# Fitting a nanobody to a helical repeat surface

How does a binder grip a surface where greasy side chains sit among amides and charges? Covering the former is usually rewarding, but stripping water from the latter costs energy unless new partners take its place. That was the problem posed by a largely helical site on a tetratricopeptide repeat-containing protein from Alicyclobacillus.

The target sequence was: MPANITNQTTSANVAGKAPSVSSNGHGGLIVGGEAYGGQDNLAKYEKAADAHPSDAHAQIQAGISAYVNGDMQKAIRYYKKAISDDPKNVIPYNNLGNVYYRGLKQPKEALQYYQKATQVDPSYGFGWLNLGLCELDLGDKSAAKAAFQQGLSKVSKSDPLYKSFQDNLKKLS

The starting nanobody was: QLQLVESGGGLVQAGGSMRLSCAASRNIDYYTMGWHRQAPGKQRELVAKIFFDSTDYADSVKGRFTISRDNTKNTVYLQMNSLKVEDTAVYYCAAQWPGDPLFYWGQGTQVTVSS

Co-folded model of the target and the binder:
């Protein structure tokens, strides 16, 4: 029952949406081991987050589920609550950037959240990558180059993002 | 609003080859692009992914399948050689922005391998 039913069918029929990311997926994104897509999953994560308002992790999970289900305003509310609960956690800052940049198509508003992600945890490579990509989209090549240089210096050579920073810097040289 | 459209599926004999294509509606340079598949009654599984020039494959397809991309056409390919009946599935193209839990999916293309 859990693996097959309405969530998979709903994902297949909704343009631009799909079952949530598997923990075994390749691509550098780490999410919890559970599916986030579909209304049943959203209700589950909302219930947990609302019952535990000071649990930043629960707020992040609800924010992810809202985001992948296309409810950007709910995602914003849960991610901001997560920040209030734990201001040192980089994840909701980066995820707010994604909501504004990818979800709402507002790259100018996204910049502040990616910048905060790089300030909160400079070793979080996705923060630097997303900042630089967002700056490129806005036409600020010098800021993007600076962000990629910072990301390159902050991740290990074995991190898949290391090559991503090198390739982006090469394109900008 | 990234849209993905798969093509190239169909019926093929075991031992044969097939190439799937995935056309993207906009630039895919910064996405992790991938192929996933879902056989009847089974969970969707990653088959192959590509991020810039870094590729990764499921163990079950290593040496038989090759993912590639042509950025000038915003297109990703899956070359499938030495096909087996167990490769029968709906194959989905996927795109994921770095550090973003959201996947964009195509509608899928059926691949059927007959013995």
């Amino acid at each position: 029952m859990p693996a097959n039913i309405t969530n998979q069918t709903t994902s297949a029929n909704v343009a631009g949406k799909a079952p949530s990311v598997s923990s075994n997926g390749h691509g550098g994104l780490i999410v919890g081991g559970e599916a986030y897509g579909g209304q049943d999953n959203l209700a589950k994560y909302e219930k947990a987050a609302d019952a535990h308002p000071s649990d930043a992790h629960a707020q992040i999970q609800a924010g992810i589920s809202a985001y992948v289900n296309g409810d950007m305003q709910k995602a914003i509310r849960y991610y901001k609550k997560a920040i209030s609960d734990d201001p040192k956690n980089v994840i909701p800052y980066n995820n707010l950037g994604n909501v504004y940049y990818r979800g709402l198509k507002q790259p100018k508003e996204a910049l502040q959240y990616y910048q905060k992600a790089t300030q909160v945890d400079p070793s979080y490579g996705f923060g630097w990558l997303n900042l630089g990509l967002c700056e490129l989209d806005l036409g600020d090549k010098s800021a993007a180059k600076a962000a990629f240089q910072q990301g390159l210096s902050k991740v290990s050579k074995s991190d898949p993002l290391y090559k991503s920073f090198q390739d982006n810097l090469k394109k900008l040289s | 609003q990234l849209q993905l459209v798969e093509s190239g599926g169909g019926l093929v004999q075991a031992g044969g080859s097939m190439r799937l294509s995935c056309a993207a509606s906009r630039n895919i340079d910064y996405y992790t692009m991938g192929w996933h598949r879902q056989a009847p009654g089974k969970q969707r599984e990653l088959v192959a992914k590509i991020f810039f020039d870094s590729t990764d494959y499921a163990d079950s397809v290593k040496g038989r399948f090759t993912i590639s991309r042509d950025n000038t056409k915003n297109t990703v390919y899956l070359q499938m050689n030495s096909l087996k009946v167990e490769d029968t599935a709906v194959y989905y193209c996927a795109a994921q922005w770095p550090g973003d839990p959201l996947f964009y999916w195509g509608q899928g293309t059926q691949v059927t391998v007959s013995s």

Every structure and every change in binding described here was computed, and none was measured. Residues are numbered sequentially along each chain, without an antibody numbering scheme, and CDR1, CDR2 and CDR3 are the nanobody's variable loops.

The designs formed a ranked series, each built on and compared with the best so far, called the working design. The starting nanobody held that role first, although it could not be placed reliably on the target.

## 1. Design with P98A

When P98A was introduced, the predicted verdict for binding was essentially no change. With either proline or alanine at this CDR3 position, the nanobody had no dependable placement, so there were no contacts to compare. The starting sequence remained the working design.

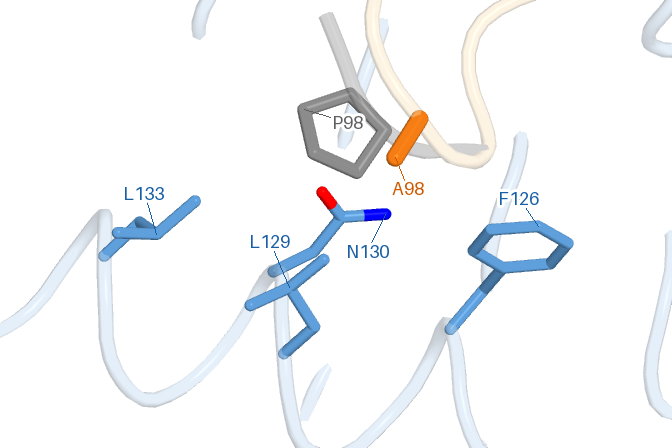
P98A is shown with the old side chain gray, the new one orange, and target Phe126, Leu129, Asn130 and Leu133 blue. Throughout, dashed lines are the polar contacts of just the one model drawn; the text counts only contacts that most of the models share.

## 2. Design with F51M+D56S

Against the working design, F51M+D56S likely won on predicted binding. The nanobody now took up a definite position, with its Met51 in CDR2 resting against target Phe126, while its Ser56 made no lasting contact.

Methionine is hydrophobic like phenylalanine but more flexible, so it may have fitted more easily beside the target's ring. Removing the charge of binder Asp56 could also have mattered, and neither substitution could take the credit alone. Both were carried forward.

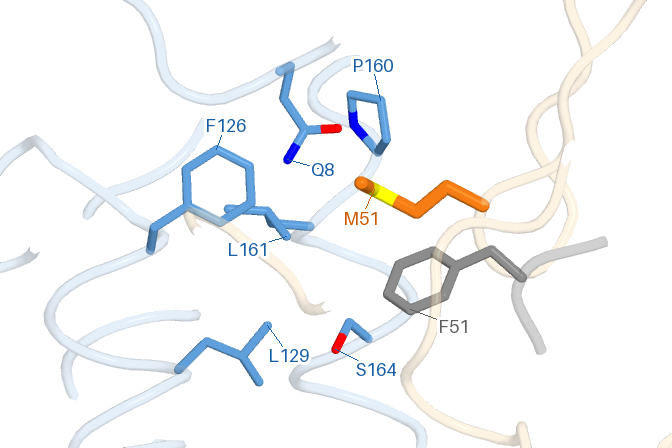
F51M is shown with target Gln8, Phe126, Leu129, Pro160, Leu161 and Ser164.

## 3. Design with Y30F

For Y30F, the computed binding verdict was strongly unfavorable. Binder Tyr30, in CDR1, had leaned on target Leu133, and with phenylalanine the arrangement of the complex became uncertain. Only a hydroxyl had been removed, which suggested that the polar tip mattered, though contact with a leucine did not explain why. Tyrosine stayed.

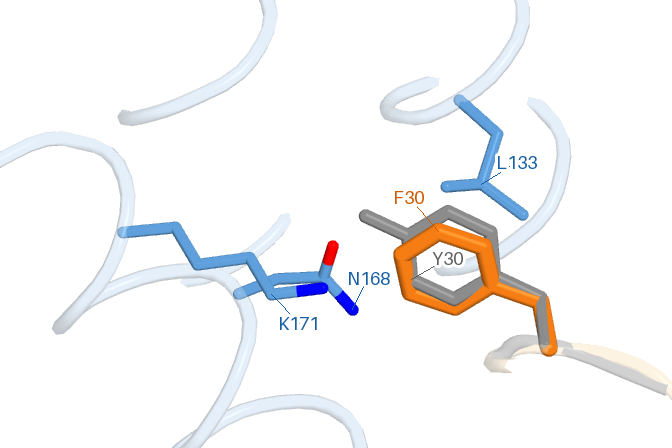
Y30F is laid onto the earlier design's pose, beside target Leu133, Asn168 and Lys171.

## 4. Design with F103N

With F103N, the direction of predicted binding was downward. Binder Phe103, in CDR3, had lain against target Thr9. With asparagine the nanobody shifted, and the new side chain only grazed the target stretch from Leu29 to Gly33. A small amide probably made a poor substitute for a broad nonpolar ring, and the substitution was dropped.

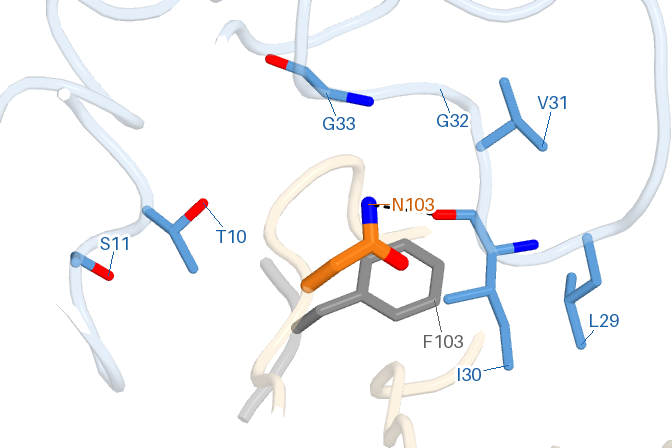
F103N appears with target Thr10, Ser11 and Leu29 through Gly33.

## 5. Design with F52D

F52D seemed to diminish modelled affinity greatly. Binder Phe52, in CDR2, had covered target Ser164, whereas the aspartate design found no convincing fit. The substitution removed a large ring and introduced a carboxylate that is costly to take out of water, and either could have been responsible. The working design kept phenylalanine.

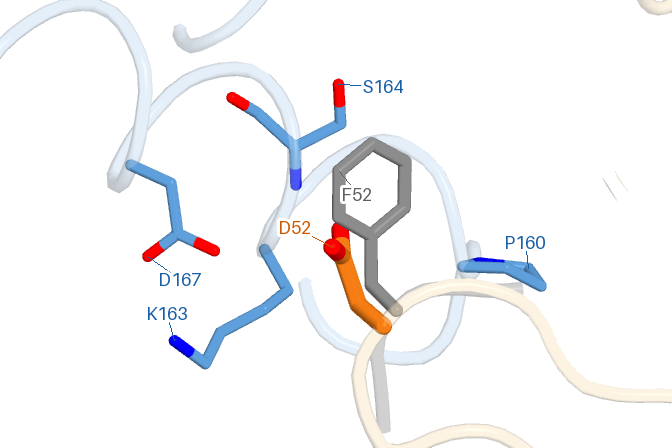
F52D is laid onto the earlier design's pose, near target Pro160, Lys163, Ser164 and Asp167.

## 6. Design with P101M

There was reason to expect that P101M made binding much weaker. Binder Pro101, in CDR3, had nestled against target Asn7, Ile64 and Tyr67, but methionine left the complex poorly defined. Since both residues are nonpolar, the likely loss was proline's compact shape or its restraint on the loop backbone. Proline was retained.

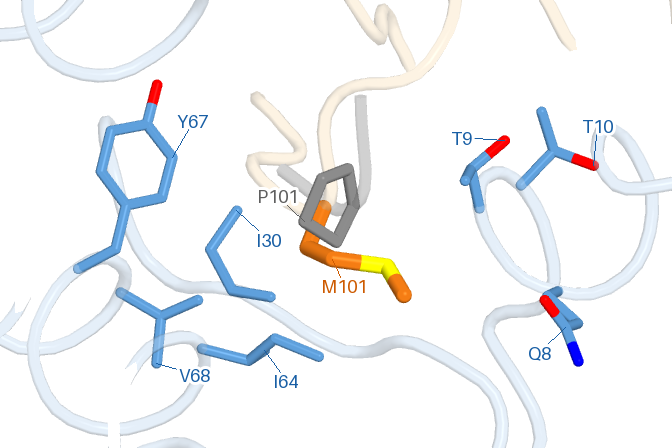
P101M is shown among target residues including Gln8, Ile30, Ile64, Tyr67 and Val68.

## 7. Design with Y30W

When Y30W was introduced, the predicted verdict for binding was impairment. Binder Tyr30 had touched target Leu133, while the tryptophan design could not be positioned with confidence. The penalty was milder than with phenylalanine, perhaps because tryptophan still offers a hydrogen bond donor, though on a bulkier frame. An aromatic ring alone was apparently insufficient, and tyrosine stayed.

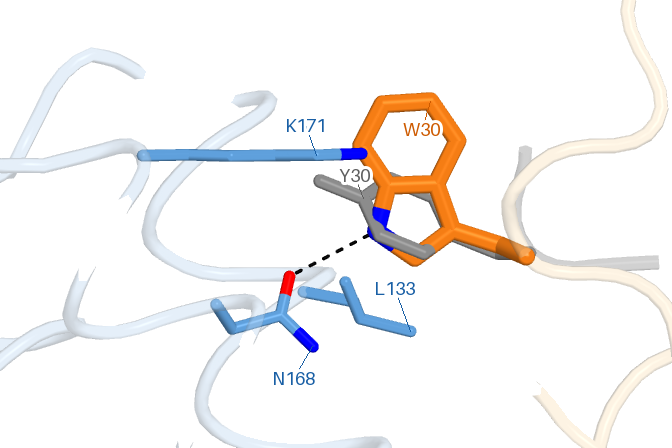
Y30W appears beside target Leu133, Asn168 and Lys171.

## 8. Design with T55P

Against the working design, T55P likely came out ahead on computed binding. The nanobody shifted on the target, yet neither threonine nor proline at this CDR2 position made a persistent contact, so direct contacts did not explain the gain. Proline restricts backbone rotation and may have helped to orient the nearby binder residues Met51 and Phe52. T55P joined the working design.

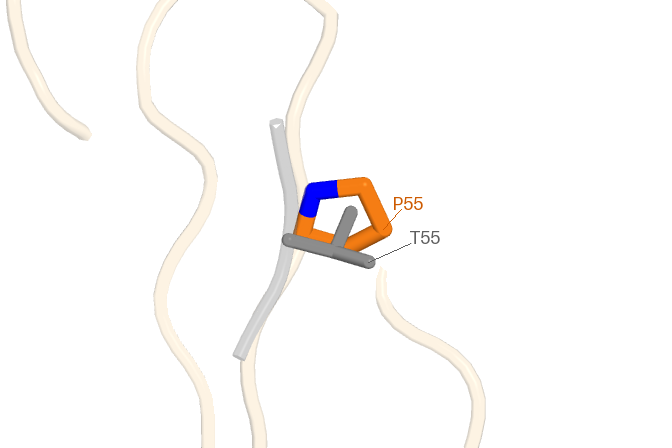
T55P is shown with the old binder laid onto the new pose and no target residue close enough to draw.

## 9. Design with M51T

For M51T, the modelled binding verdict was strongly unfavorable. Binder Met51 had by now only brushed target Phe126, Leu161 and Ser164, yet with threonine no reliable complex emerged. Such light contacts hardly accounted for so large a loss. Methionine may have offered a reach that short, branched threonine lacked, along with a flexibility missing from the original phenylalanine. It was kept.

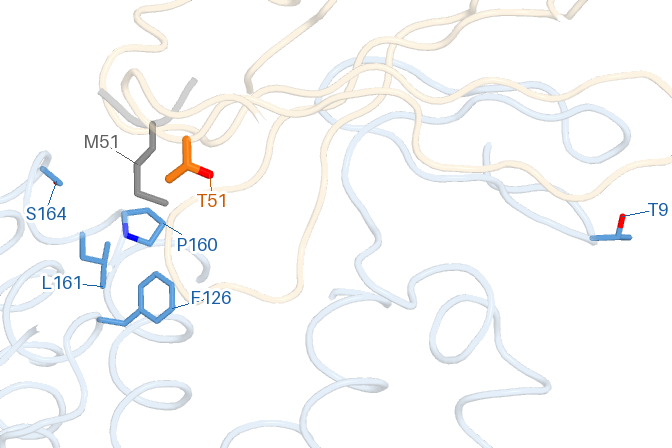
M51T is shown with target Thr9, Phe126, Pro160, Leu161 and Ser164.

## 10. Design with Y30R

With Y30R, predicted binding moved in no clear direction. Binder Arg30 preserved tyrosine's contact with target Leu133 and added a salt bridge to target Asp137. The nanobody also moved, bringing its Leu102 against target Tyr67.

Arginine, like tyrosine, has a hydrocarbon portion that ends in a polar group, which may explain why it was tolerated. The added contacts brought no net advantage, however, and the working design kept tyrosine.

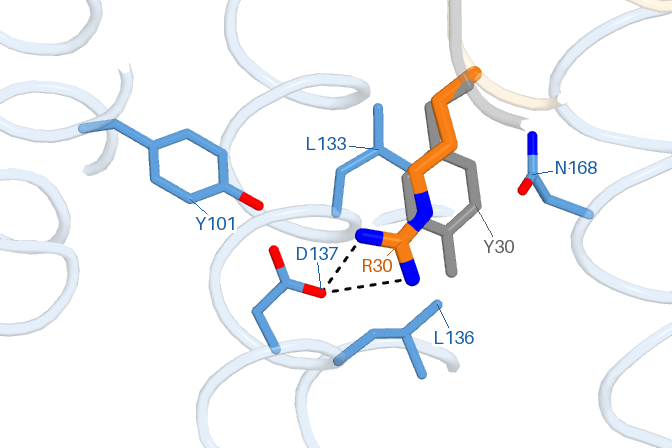
Y30R appears with target Tyr101, Leu133, Leu136, Asp137 and Asn168.

## 11. Design with Y30F

Y30F, now made in the design carrying T55P, seemed to diminish predicted affinity sharply. Binder Phe30 still met target Leu133, as tyrosine had, and a shift in position brought binder Leu102 against target Tyr67.

The arginine design had shared both contacts and held its ground. The comparison suggested that binder position 30 needed a polar group as well as nonpolar surface. Phenylalanine was again set aside.

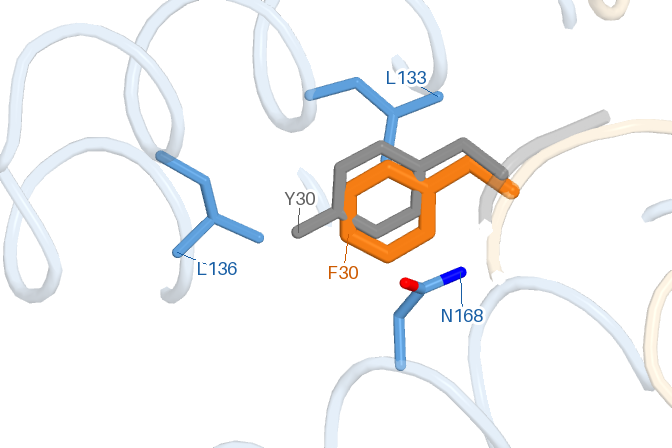
Y30F is shown beside target Leu133, Leu136 and Asn168.

## 12. Design with G99L

There was reason to expect that G99L made binding far weaker. The backbone of binder Gly99, in CDR3, had formed hydrogen bonds with target Asn7, Asn94 and Asn98, and with leucine the nanobody lost its clear placement. Glycine can approach a surface closely and adopt backbone angles that strain other residues. Leucine probably crowded these amides or bent the loop away from them, so glycine stayed.

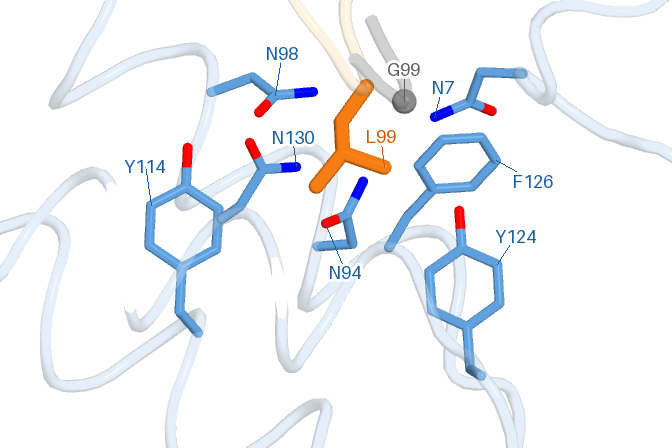
G99L is laid onto the earlier design's pose, among target residues including Asn7, Asn94, Asn98 and Phe126.

## 13. Design with P98V

When P98V was introduced, the predicted verdict for binding was improvement. Like the proline before it, binder Val98 sat against target Phe126 and Leu129 and made a backbone hydrogen bond to target Asn130.

The differences lay elsewhere, as the nanobody resettled. Its Tyr30 gained a hydrogen bond to target Asn168, and its Met51 and Phe52 both came against target Pro160. Binder Asp53 moved away from target Asp167, separating two negative charges. In exchange, binder Phe52 lost contact with target Leu129, and binder Trp97 with target Tyr101.

Valine may have preserved the hydrophobic fit while freeing the backbone to find a better overall position. P98V was carried forward.

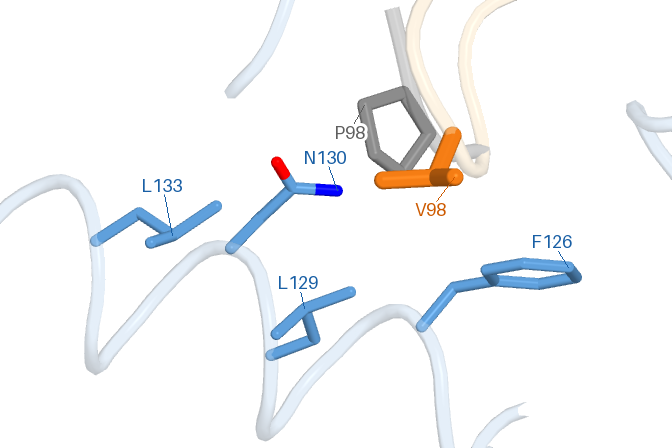
P98V appears with target Phe126, Leu129, Asn130 and Leu133.

## 14. Design with V98A

Against the working design, V98A likely lost on modelled binding. Binder Ala98 kept the contact with target Phe126 and the backbone hydrogen bond to target Asn130, but no longer reached target Leu129. The nanobody shifted and gained a salt bridge from its Asp29 to target Lys171, which did not make up the difference.

Valine's extra nonpolar bulk appeared to matter, and it was retained. Alanine's earlier tie with proline had come in a design with no settled interface, where such a loss might not have registered.

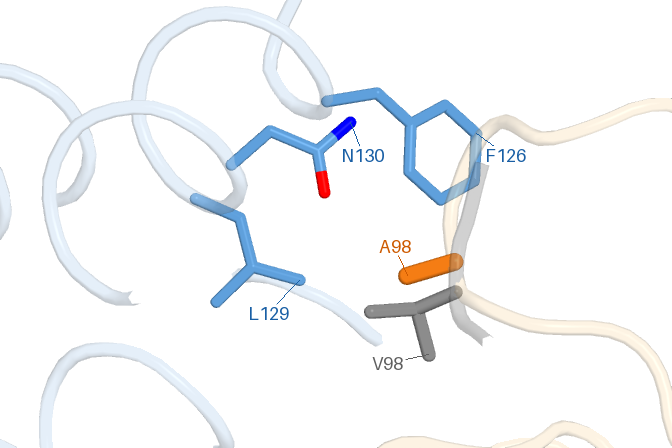
V98A is shown beside target Phe126, Leu129 and Asn130.

## 15. Design with W97D+D100H

For W97D+D100H, the computed binding verdict was strongly unfavorable. In CDR3, binder Trp97 had lain against target Arg102 and Leu133 and hydrogen bonded to target Asn130. Binder Asp100 had contacted target Tyr67 and Asn98, with a hydrogen bond to the tyrosine.

With both replaced, no trustworthy arrangement remained. Losing the broad indole surface, the carboxylate or both could have been responsible. Neither substitution was kept.

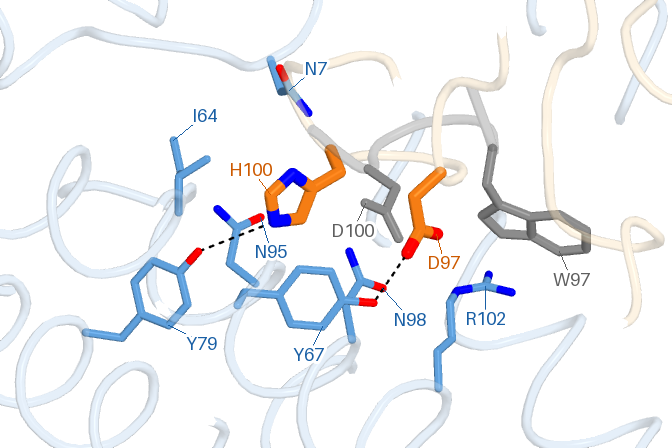
W97D+D100H appears among target residues including Asn7, Tyr67, Asn95, Asn98 and Arg102.

## 16. Design with G99R+F103L

With G99R+F103L, the direction of predicted binding was steeply downward. Binder Gly99 had supplied backbone hydrogen bonds to target Asn7, Asn94 and Asn98, whereas binder Phe103 by now had no consistent target partner. The new design could not be placed reliably.

Replacing glycine was the likelier cause, given the result of G99L, but F103N had also fared poorly, so F103L could not be cleared. Both substitutions were dropped.

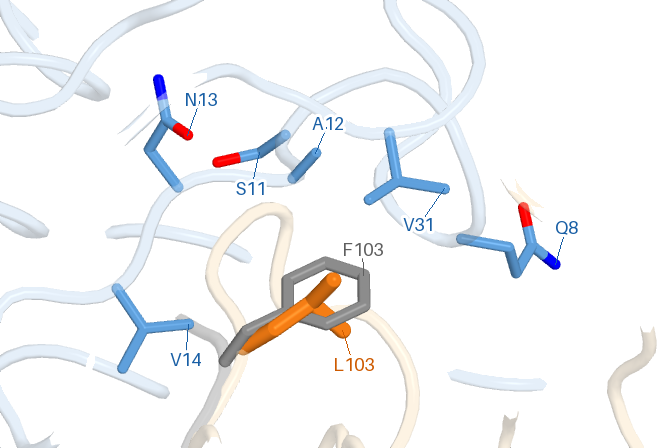
F103L is laid onto the earlier design's pose, near target Gln8, Ser11 through Val14, and Val31.

## 17. Design with F52M+Y104I

F52M+Y104I seemed to diminish computed affinity greatly. Binder Phe52 had rested on target Pro160, Leu161 and Ser164, while binder Tyr104, in CDR3, had no stable contact with the target. After the substitutions, the geometry of the complex was uncertain.

A need for the ring at binder position 52 would fit both this result and F52D, although Y104I might have disturbed the nanobody's own loop. The working design was left unchanged.

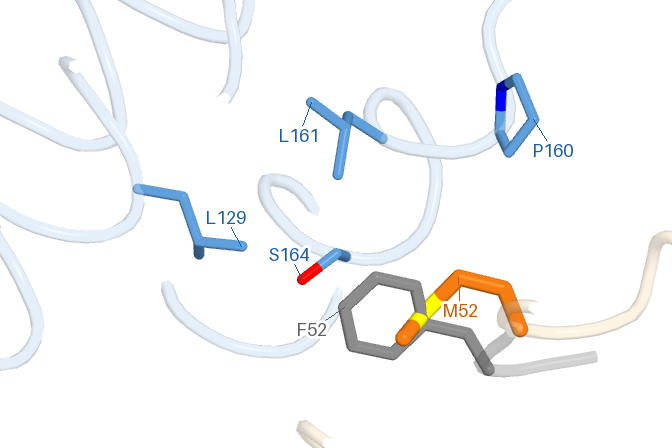
F52M is shown with target Leu129, Pro160, Leu161 and Ser164.

## The resulting nanobody

The best design overall carried F51M+T55P+D56S+P98V. It ranked far above the start in predicted binding, and its interface was modelled with moderate confidence.

Its sequence was: QLQLVESGGGLVQAGGSMRLSCAASRNIDYYTMGWHRQAPGKQRELVAKIMFDSPSYADSVKGRFTISRDNTKNTVYLQMNSLKVEDTAVYYCAAQWVGDPLFYWGQGTQVTVSS

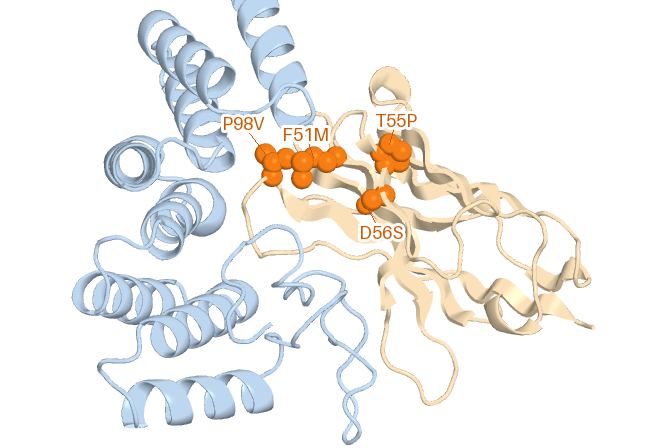
The whole final complex is shown with the target pale blue, the binder pale orange, and the side chains that differ from the start as orange spheres.

## What this target wants from a binder

The predictions favored an interface centered on binder residues 97 to 101 in CDR3. There, Trp97 offered a broad ring, and Val98 a branched hydrophobic group for target Phe126 and Leu129. Binder Gly99 brought bare backbone to the target's asparagines, while binder Asp100 and Pro101 gave target Tyr67 a hydrogen bond acceptor and a compact nonpolar neighbor. The tryptophan and aspartate were only changed together, so their separate importance remained open.

In CDR2, the predictions favored flexible, nonpolar methionine at 51 and aromatic phenylalanine at 52, both against target Pro160, with proline at 55 outside the contact surface. In CDR1, they favored a side chain at 30 that could lie on target Leu133 and still present a polar tip, as tyrosine and arginine did.

They argued against removing that polar tip, adding bulk at binder position 99, replacing the proline at 101, shrinking the valine at 98, or putting small polar residues at 51, 52 or 103. They also cautioned against prizing a new salt bridge for its own sake, since neither design that gained one improved in predicted binding.